Designing a minibinder against a Campylobacter CZB domain-containing protein

The target, a CZB domain-containing protein from Campylobacter, or possibly one domain of it: MAFKVNGYNRVFARTGEALVDHTSCRMGKWYASKGKEIFGKLPEFATLEAPHKTVHDKINYAISMAKKCDDLECQNNKPQIIESLAAAEAASLQLFDIFKELSCNAKRNLETLLEKEDQSN

The starting design, a 74-residue helical minibinder: NNSDDRLFAFLLRAFQLFPAREKGKISDKEVKEKLNALIEFYEKIDKEIAKELREIVNNGSMEEVERAFLDYFI

Predicted structure:
Amino acid sequence: MAFKVNGYNRVFARTGEALVDHTSCRMGKWYASKGKEIFGKLPEFATLEAPHKTVHDKINYAISMAKKCDDLECQNNKPQIIESLAAAEAASLQLFDIFKELSCNAKRNLETLLEKEDQSN
Amino acid sequence: NNSDDRLFAFLLRAFQLFPAREKGKISDKEVKEKLNALIEFYEKIDKEIAKELREIVNNGSMEEVERAFLDYFI
Repeated sequence: MAFKVNGYNRVFARTGEALVDHTSCRMGKWYASKGKEIFGKLPEFATLEAPHKTVHDKINYAISMAKKCDDLECQNNKPQIIESLAAAEAASLQLFDIFKELSCNAKRNLETLLEKEDQSN
Repeated sequence: NNSDDRLFAFLLRAFQLFPAREKGKISDKEVKEKLNALIEFYEKIDKEIAKELREIVNNGSMEEVERAFLDYFI
């Protein structure tokens, strides 16, 4: 289950249970290891960090604010929850644009990764 | 994690197709054909992810398709 879907479910269920930070998720681990190996010399690789962190931070903020919601607090917190989820969405689109740029600019390095994957099969 | 590395290699292979479409080098139909070929190879690694992505590739808009592939990164 994708991180965002998991986060949305926790917002709607009002569990208040935070998801992991951006360094501990699947993408964060890849970013520090194989991703850095393949793309680390490309300047746009470093630009993944901020929007990736924003997705995690904004979803976790929305999770926290949804838990505090009684009838009055729901009205008071609803704009903050909506704003935070919208910011997470915008950051996800930034990630998408950066990944497209990386895949375009690192075709040779990506081919090397795919050769290793074929050997592992 | 070798399984995660295989997933990301598959996803990044797919991500090469989206800029080519945006630049007019390949059509939406050709993108979907190439994605289905990639999914067929990936299916022997993770059948459930392959099934989910195939459904979206066959039935979704290109925006929905691109979004689905990104969502597996995060």

The site is a mostly helical surface of the target. In the starting complex, the binder's first helix runs from target R26 and W30 across F96 and F99 to L110, L113 and L114, with salt bridges to R26, K100 and E117. Its fourth helix and tail lie against target K4, E89, L95, F96 and F99.

All structures here are predictions, and every effect on binding is judged from those modelled interfaces, with nothing measured. Each mutant is made from the working design, the best so far, and compared with it. Changes are always in the binder, and the residues it touches are the target's.

Mutant 1. Q: What does N2Q/D4Q/D5W/R13V do? N2 has no steady contact, D4 forms a salt bridge with target R26, D5 rests on K34, and R13 lies against L114. A: Predicted affinity is far lower, and the starting design stays. The model cannot place this mutant reliably, so there are no new contacts to read. Losing the charge opposite R26 may contribute, but the changes cannot be separated.

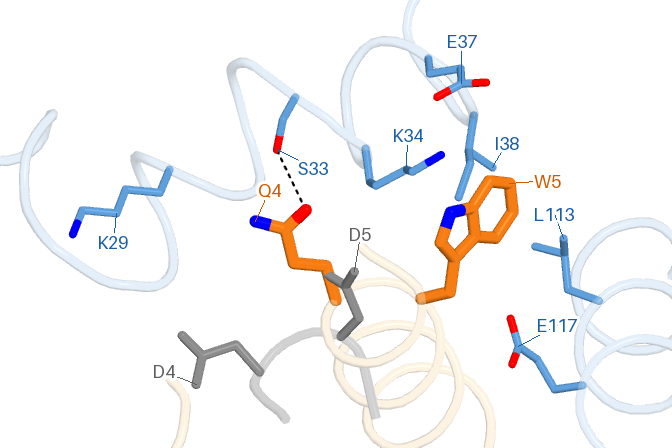
D5W and D4Q near target K34, L113 and E117, with old side chains gray, new ones orange and target residues blue, as in all the close-ups. Here and below, any dashes link polar atoms that lie close in one sampled model; the text follows the consensus of the predictions, so the two can differ.

Mutant 2. Q: How does N2Y/R6Y/R13V/F15Q fare? N2 is free, R6 pairs with target E117, R13 touches L114, and F15 sits on F96 and F99. A: It is far less likely to bind, by the model, and is dropped. No dependable complex emerges. Polar glutamine is plausibly a poor partner for two aromatic rings, and tyrosine cannot supply the charge of R6.

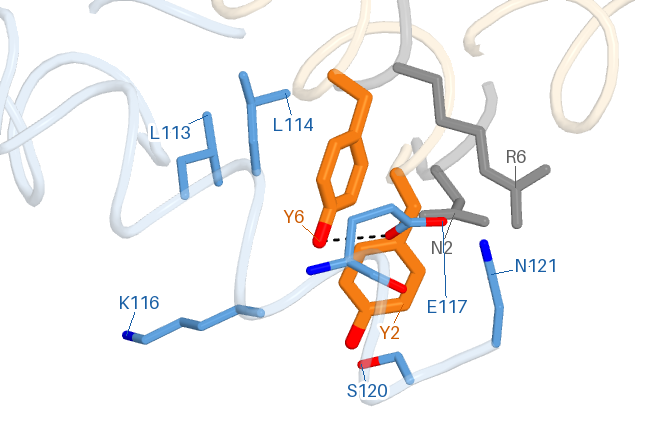
R6Y and N2Y near target L113, L114, E117 and N121.

Mutant 3. Q: What about I45S/E66R/R67L/L70K? I45 only grazes target N121, E66 lies on F96, and L70 covers F96 and F99. R67 pairs with E89 but also sits near the positive K4. A: This scores below the working design and is set aside. Its position on the target is uncertain. Giving up the E89 salt bridge and some hydrophobic cover could both cost something.

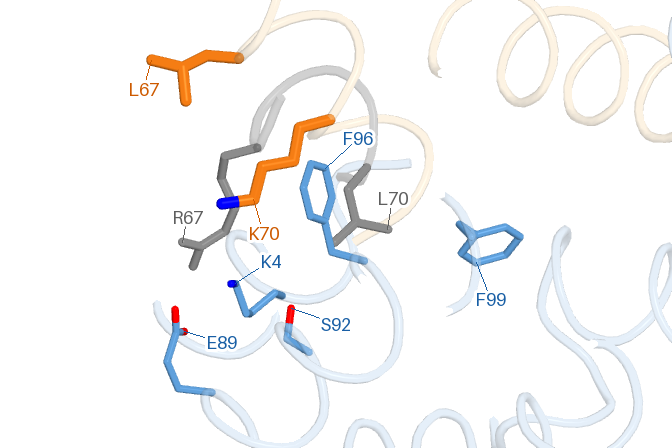
L70K and R67L near target K4, E89, F96 and F99.

Mutant 4. Q: Where does N2S/D5E/R13L/I74W lead? N2 has no partner, D5 touches target K34, R13 touches L114, and the terminal I74 rests on L95. A: Predicted affinity falls, so the starting design remains. The model settles on no clear arrangement. Tryptophan might be too bulky at the tail, though any of the other changes could be responsible.

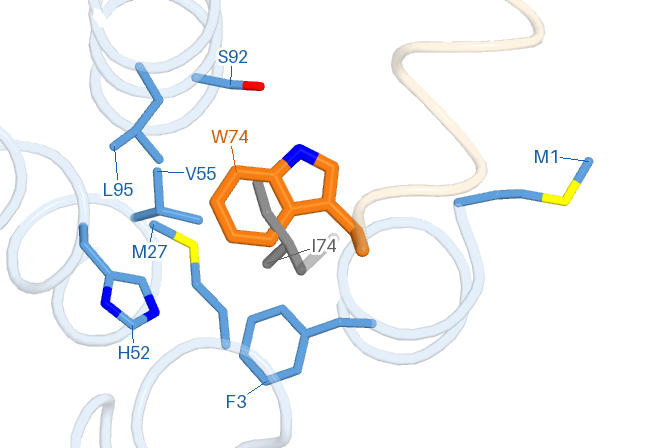
I74W near target F3, M27, V55 and L95.

Mutant 5. Q: What happens with A9H alone? The small A9 side chain in the first helix touches target L113. A: The mutant scores above the start and becomes the working design. H9 keeps L113 and also reaches F39 and L110, so the larger ring probably fills space that alanine left empty. Binder F8 and L11 gain contact with target F99, while binder F73 loses it. With only one change, the credit belongs to histidine.

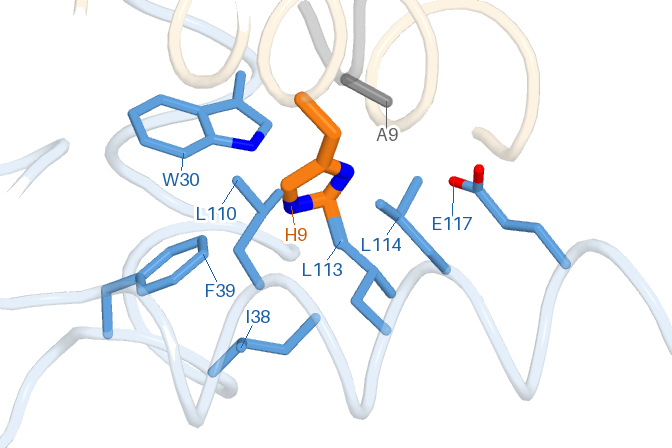
A9H near target W30, F39, L110 and L113.

Mutant 6. Q: What follows from D5E/H9A/R13F/E66F? D5 lies against target K34, H9 against F39, L110 and L113, R13 against L114, and E66 against F96. A: Binding becomes far less likely, by the model, and the working design is unchanged. No trustworthy complex is predicted. Returning to alanine presumably surrenders the previous gain, but the starting design had alanine too, so the other changes probably add to the damage.

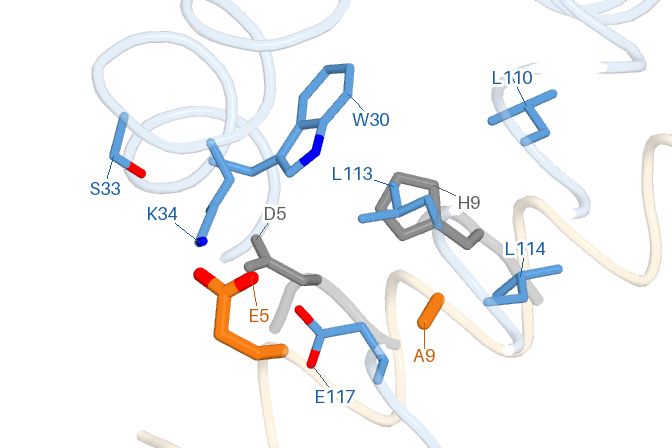
H9A and D5E near target W30, K34, L110 and L113.

Mutant 7. Q: What does R67L do on its own? R67, in the fourth helix, forms a salt bridge with target E89 and lies against L93. A: Predicted affinity is lower, and arginine stays. The mutant has no reliable placement. Leucine cannot pair with glutamate, and in this background apparently nothing makes up for that.

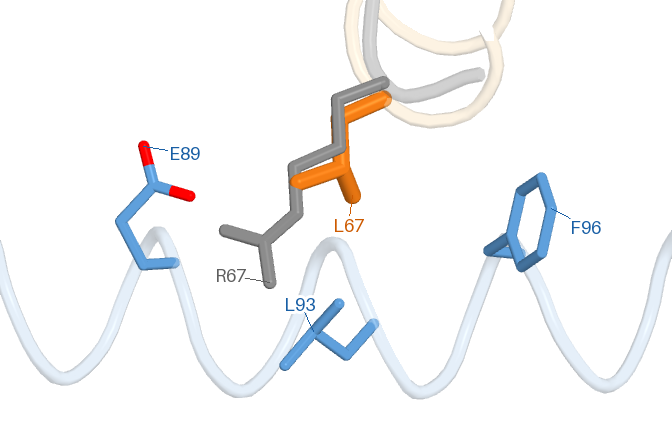
R67L near target E89, L93 and F96.

Mutant 8. Q: And F8M/F15I/R67L/F73M? F8 contacts target R26, M27, W30 and F99, while F15 contacts F96, F99 and K100. R67 pairs with E89, and F73 makes a backbone hydrogen bond with M27. A: This scores far above the working design, and all four changes are carried forward. M8 lies on M27, W30 and F99, I15 on F99, K100 and S103, L67 on F96, and M73 on F99. Binder I74 also reaches target F3 and S92. Replacing rigid rings with aliphatic side chains may let the helices fit better around the target's own rings. Since R67L was harmful alone, it is either helped by its companions or outweighed by them.

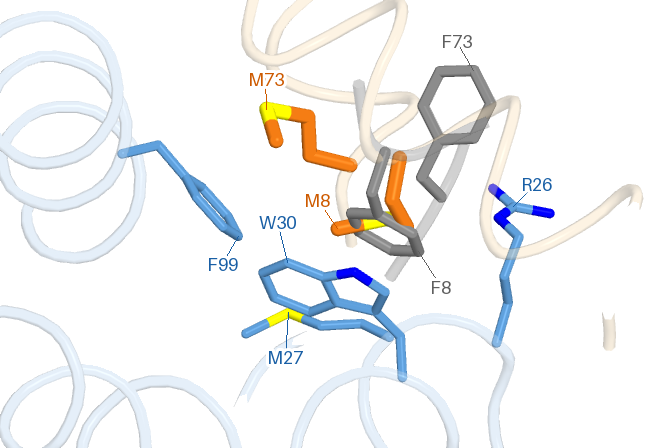
F8M and F73M near target R26, M27, W30 and F99.

Mutant 9. Q: What is the effect of D5E/R6E/L7D/L70M? D5 touches target W30 and K34, R6 hydrogen-bonds to the backbone of E117, L7 rests on R26, and L70 on F96. A: Predicted affinity drops sharply, and none of these is kept. D7 gains a salt bridge with R26 and M70 still touches F96, but E6 has no steady partner and binder H9 loses a hydrogen bond to E117. Extra negative charge near that target glutamate may be the trouble.

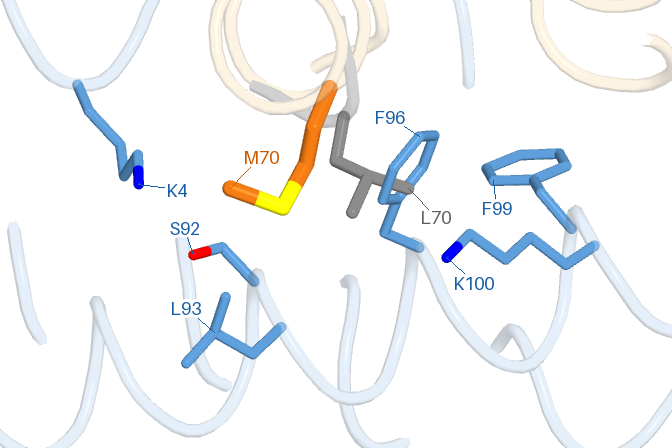
L70M near target L93, F96 and F99.

Mutant 10. Q: How does N1P/P19V/L70R/I74L compare? N1 is free, P19 sits on target K100 and C104, L70 on F96, and I74 on F3, S92, L95 and F96. A: It is more likely to bind, by the model, and becomes the working design. P1 touches E117, and V19 keeps the partners of proline. R70 lies along L93 and F96 and pairs with E89, despite the nearby K4. L74 shifts toward K4, M27 and V55. Restoring a partner for E89 and removing a proline from the helix could both help, but neither is tested alone.

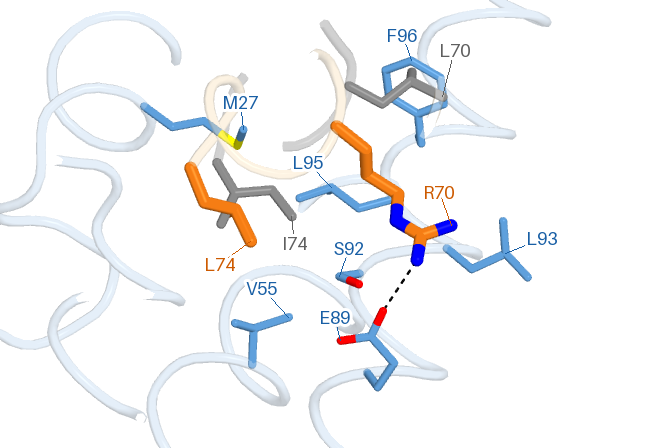
I74L and L70R near target M27, V55, E89, L95 and F96.

Mutant 11. Q: What comes of D5Q? D5 now only brushes target W30 and K34. A: Predicted affinity is about the same, and D5 is retained. Q5 brushes S33 and K34 just as lightly. This position seems to sit at the rim, where its negative charge matters little.

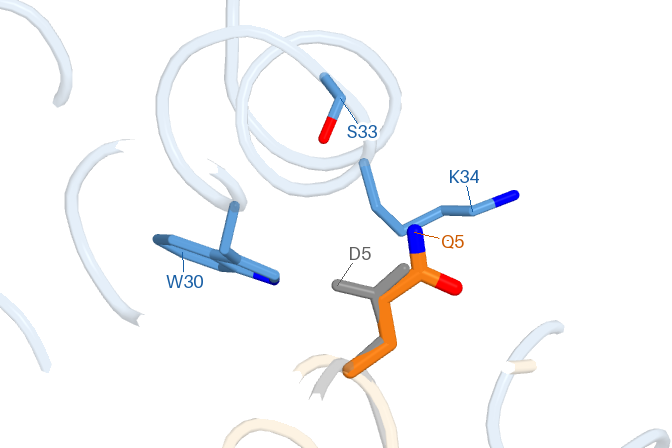
D5Q near target W30, S33 and K34.

Mutant 12. Q: What does R13K/F18Y/E22W/L74F bring? R13 lies on target L114 and pairs with D118, F18 touches F96, E22 pairs with K100, and L74 contacts K4, M27, V55 and L95. A: It scores level with the working design, which stays. K13 keeps L114 and pairs with E111, and F74 spreads onto F3, H52, H56 and F96. However, Y18 and W22 have no steady contacts, and binder R70 loses E89. Gains at the tail may be cancelling losses elsewhere.

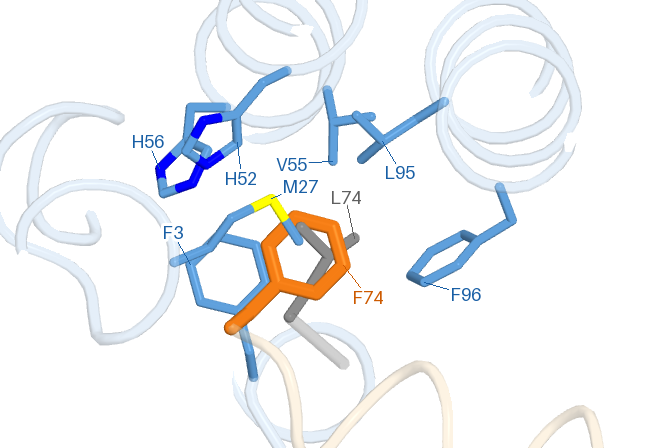
L74F near target F3, M27, H52, V55 and L95.

Mutant 13. Q: What about L7Y/E22G/K23N/E66N? L7 rests on target R26, K23 grazes C104, and both E22 and E66 form salt bridges with K100. A: The model finds it less likely to bind, and it is dropped. Y7 still touches R26, but G22 and N23 have no steady partners and N66 barely reaches F96. Stripping both acidic partners from K100 is a plausible cause, and glycine may also loosen the helix.

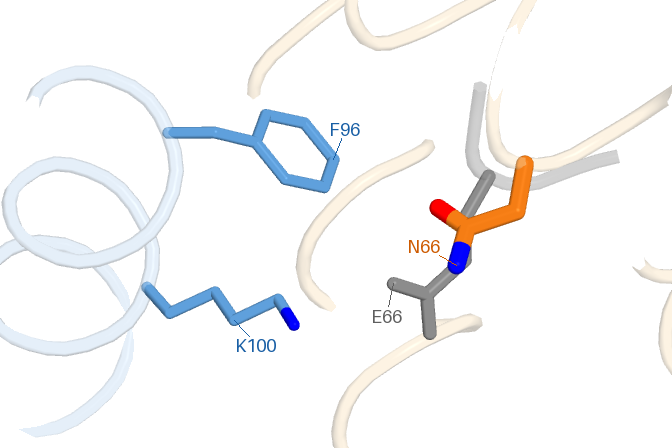
E66N near target F96 and K100.

Mutant 14. Q: How does F10L/R70F turn out? F10 has no steady target contact. R70 pairs with target E89, lies on L93 and F96, and sits close to the like-charged K4. A: Predicted affinity is higher, and this is the new working design. F70 nestles among M27, L95, F96 and F99, while binder D71 gains a backbone hydrogen bond with target F3. Filling this hydrophobic patch and removing the repulsion probably outweigh the lost salt bridge. L10 remains off the interface, although an indirect effect cannot be excluded.

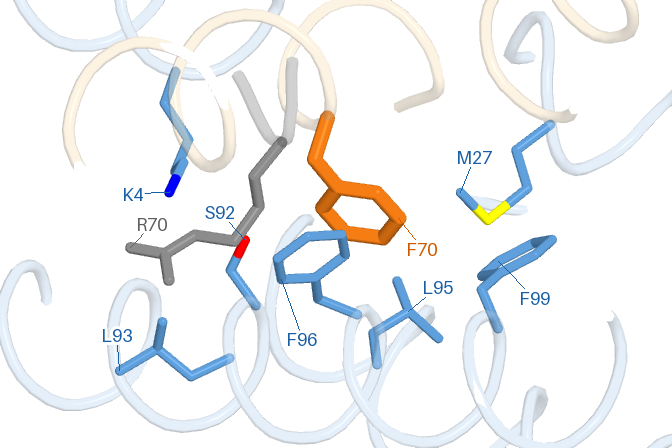
R70F near target K4, M27, L95, F96 and F99.

Mutant 15. Q: What happens with L7S/R13I? L7 lies against target R26. R13 rests on L114, hydrogen-bonds to its backbone, and pairs with D118. A: The mutant scores below the working design and is not kept. S7 adds a hydrogen bond to R26, while I13 still touches L114 but loses both polar interactions. That suggests position 13 benefits from its charged tip, though the smaller residue at 7 may share the blame.

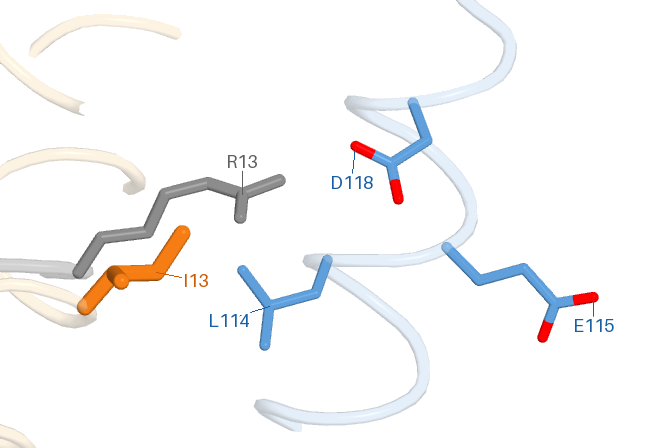
R13I near target L114, E115 and D118.

Mutant 16. Q: Where does D5G/R13K/I15V/Y72F land? D5 skims target W30, K34 and E117, and R13 holds L114 and D118. I15 covers F96, F99 and K100, and Y72 touches A2 and bonds through its backbone to R26. A: Predicted affinity is much lower, so the working design stands. F72 keeps the same contacts and K13 keeps the salt bridge, though not the backbone hydrogen bond. G5 touches nothing steadily, and V15 retains only K100. Valine is probably too short to reach the aromatic pair, and glycine may weaken the first helix.

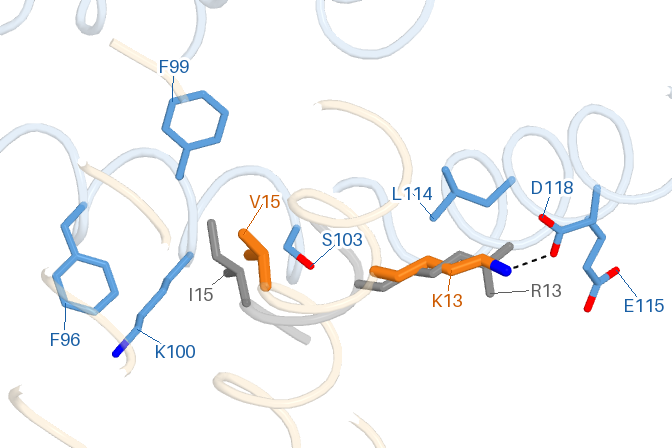
I15V and R13K near target F96, F99, K100, L114 and D118.

Mutant 17. Q: What does E55S do? Binder E55, in the third helix, has no steady contact with the target. A: By the model, it is about as likely to bind as before, and E55 stays. S55 finds no partner either, as expected for a position away from the interface.

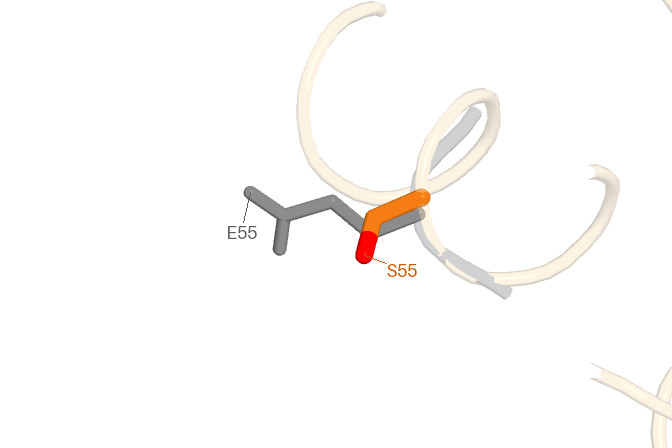
E55S, with no target residue near enough to be drawn.

Mutant 18. Q: What results from R13Y/I15D/F18I/D71V? R13 holds target L114 and D118, I15 covers F96, F99 and K100, and F18 touches F96. D71 lies along A2, F3 and K4 and hydrogen-bonds to the backbone of F3, K4 and V5. A: It scores far below the working design and is discarded. The model gives no credible complex. Aspartate at 15 would put charge against aromatic rings, tyrosine at 13 cannot form a salt bridge, and valine at 71 has no side-chain oxygen to accept hydrogen bonds. Any of these could contribute.

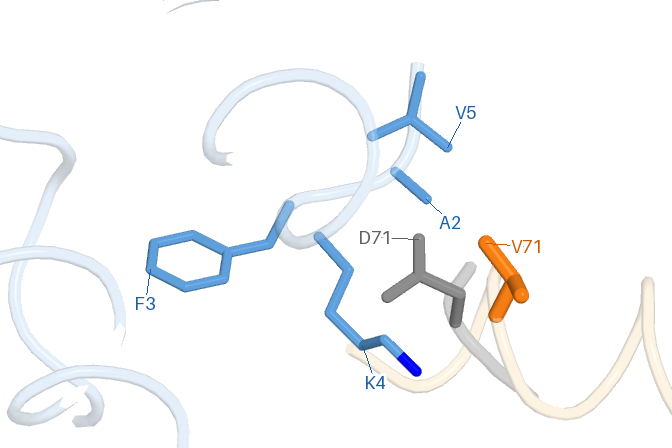
D71V near target A2, F3, K4 and V5.

The best design overall is mutant 14, with a confidently modelled interface and a predicted affinity far above the start. It carries N1P/F8M/A9H/F10L/F15I/P19V/R67L/L70F/F73M/I74L.

Its sequence: PNSDDRLMHLLLRAIQLFVAREKGKISDKEVKEKLNALIEFYEKIDKEIAKELREIVNNGSMEEVELAFFDYML

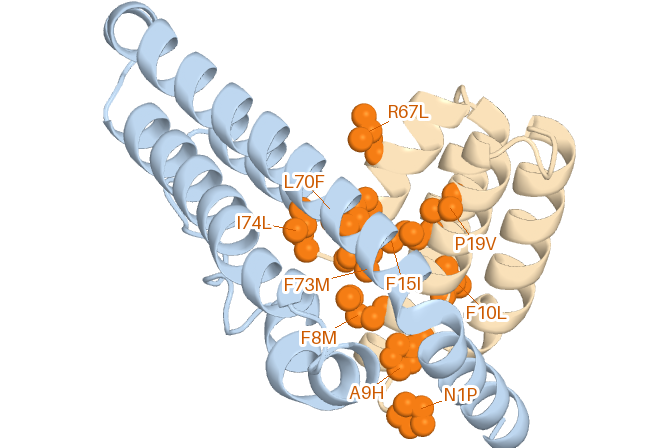
The whole final complex, with the target pale blue, the binder pale orange, and side chains that differ from the start as orange spheres.

What does this target want from a binder? The predictions favor close hydrophobic cover of target M27, W30, L95, F96 and F99. The binder supplies it with methionine at 8 and 73, leucine at 12 and 67, isoleucine at 15 and phenylalanine at 70, while a hydrophobic residue at 74 reaches F3 and V55. Most of these arrived in groups, so the combination is better supported than any one member. Histidine at 9 is the one gain shown alone, and in the final model it hydrogen-bonds to target W30 and E117.

Around this core, the favored design has matched polar partners: binder D4 for target R26, R13 for D118 and the L114 backbone, E22 for K100, and D71 for the backbone of the target's first residues. Binder positions 5 and 55 tolerate the polar replacements tried singly.

The predictions argue against a shorter or polar residue at 15, an uncharged one at 13, added acid near target E117, and leaving K100 without an acidic partner, though each warning comes from mutants with several changes. They also disfavor trading the E89 salt bridge for leucine at 67 without other changes to the packing nearby.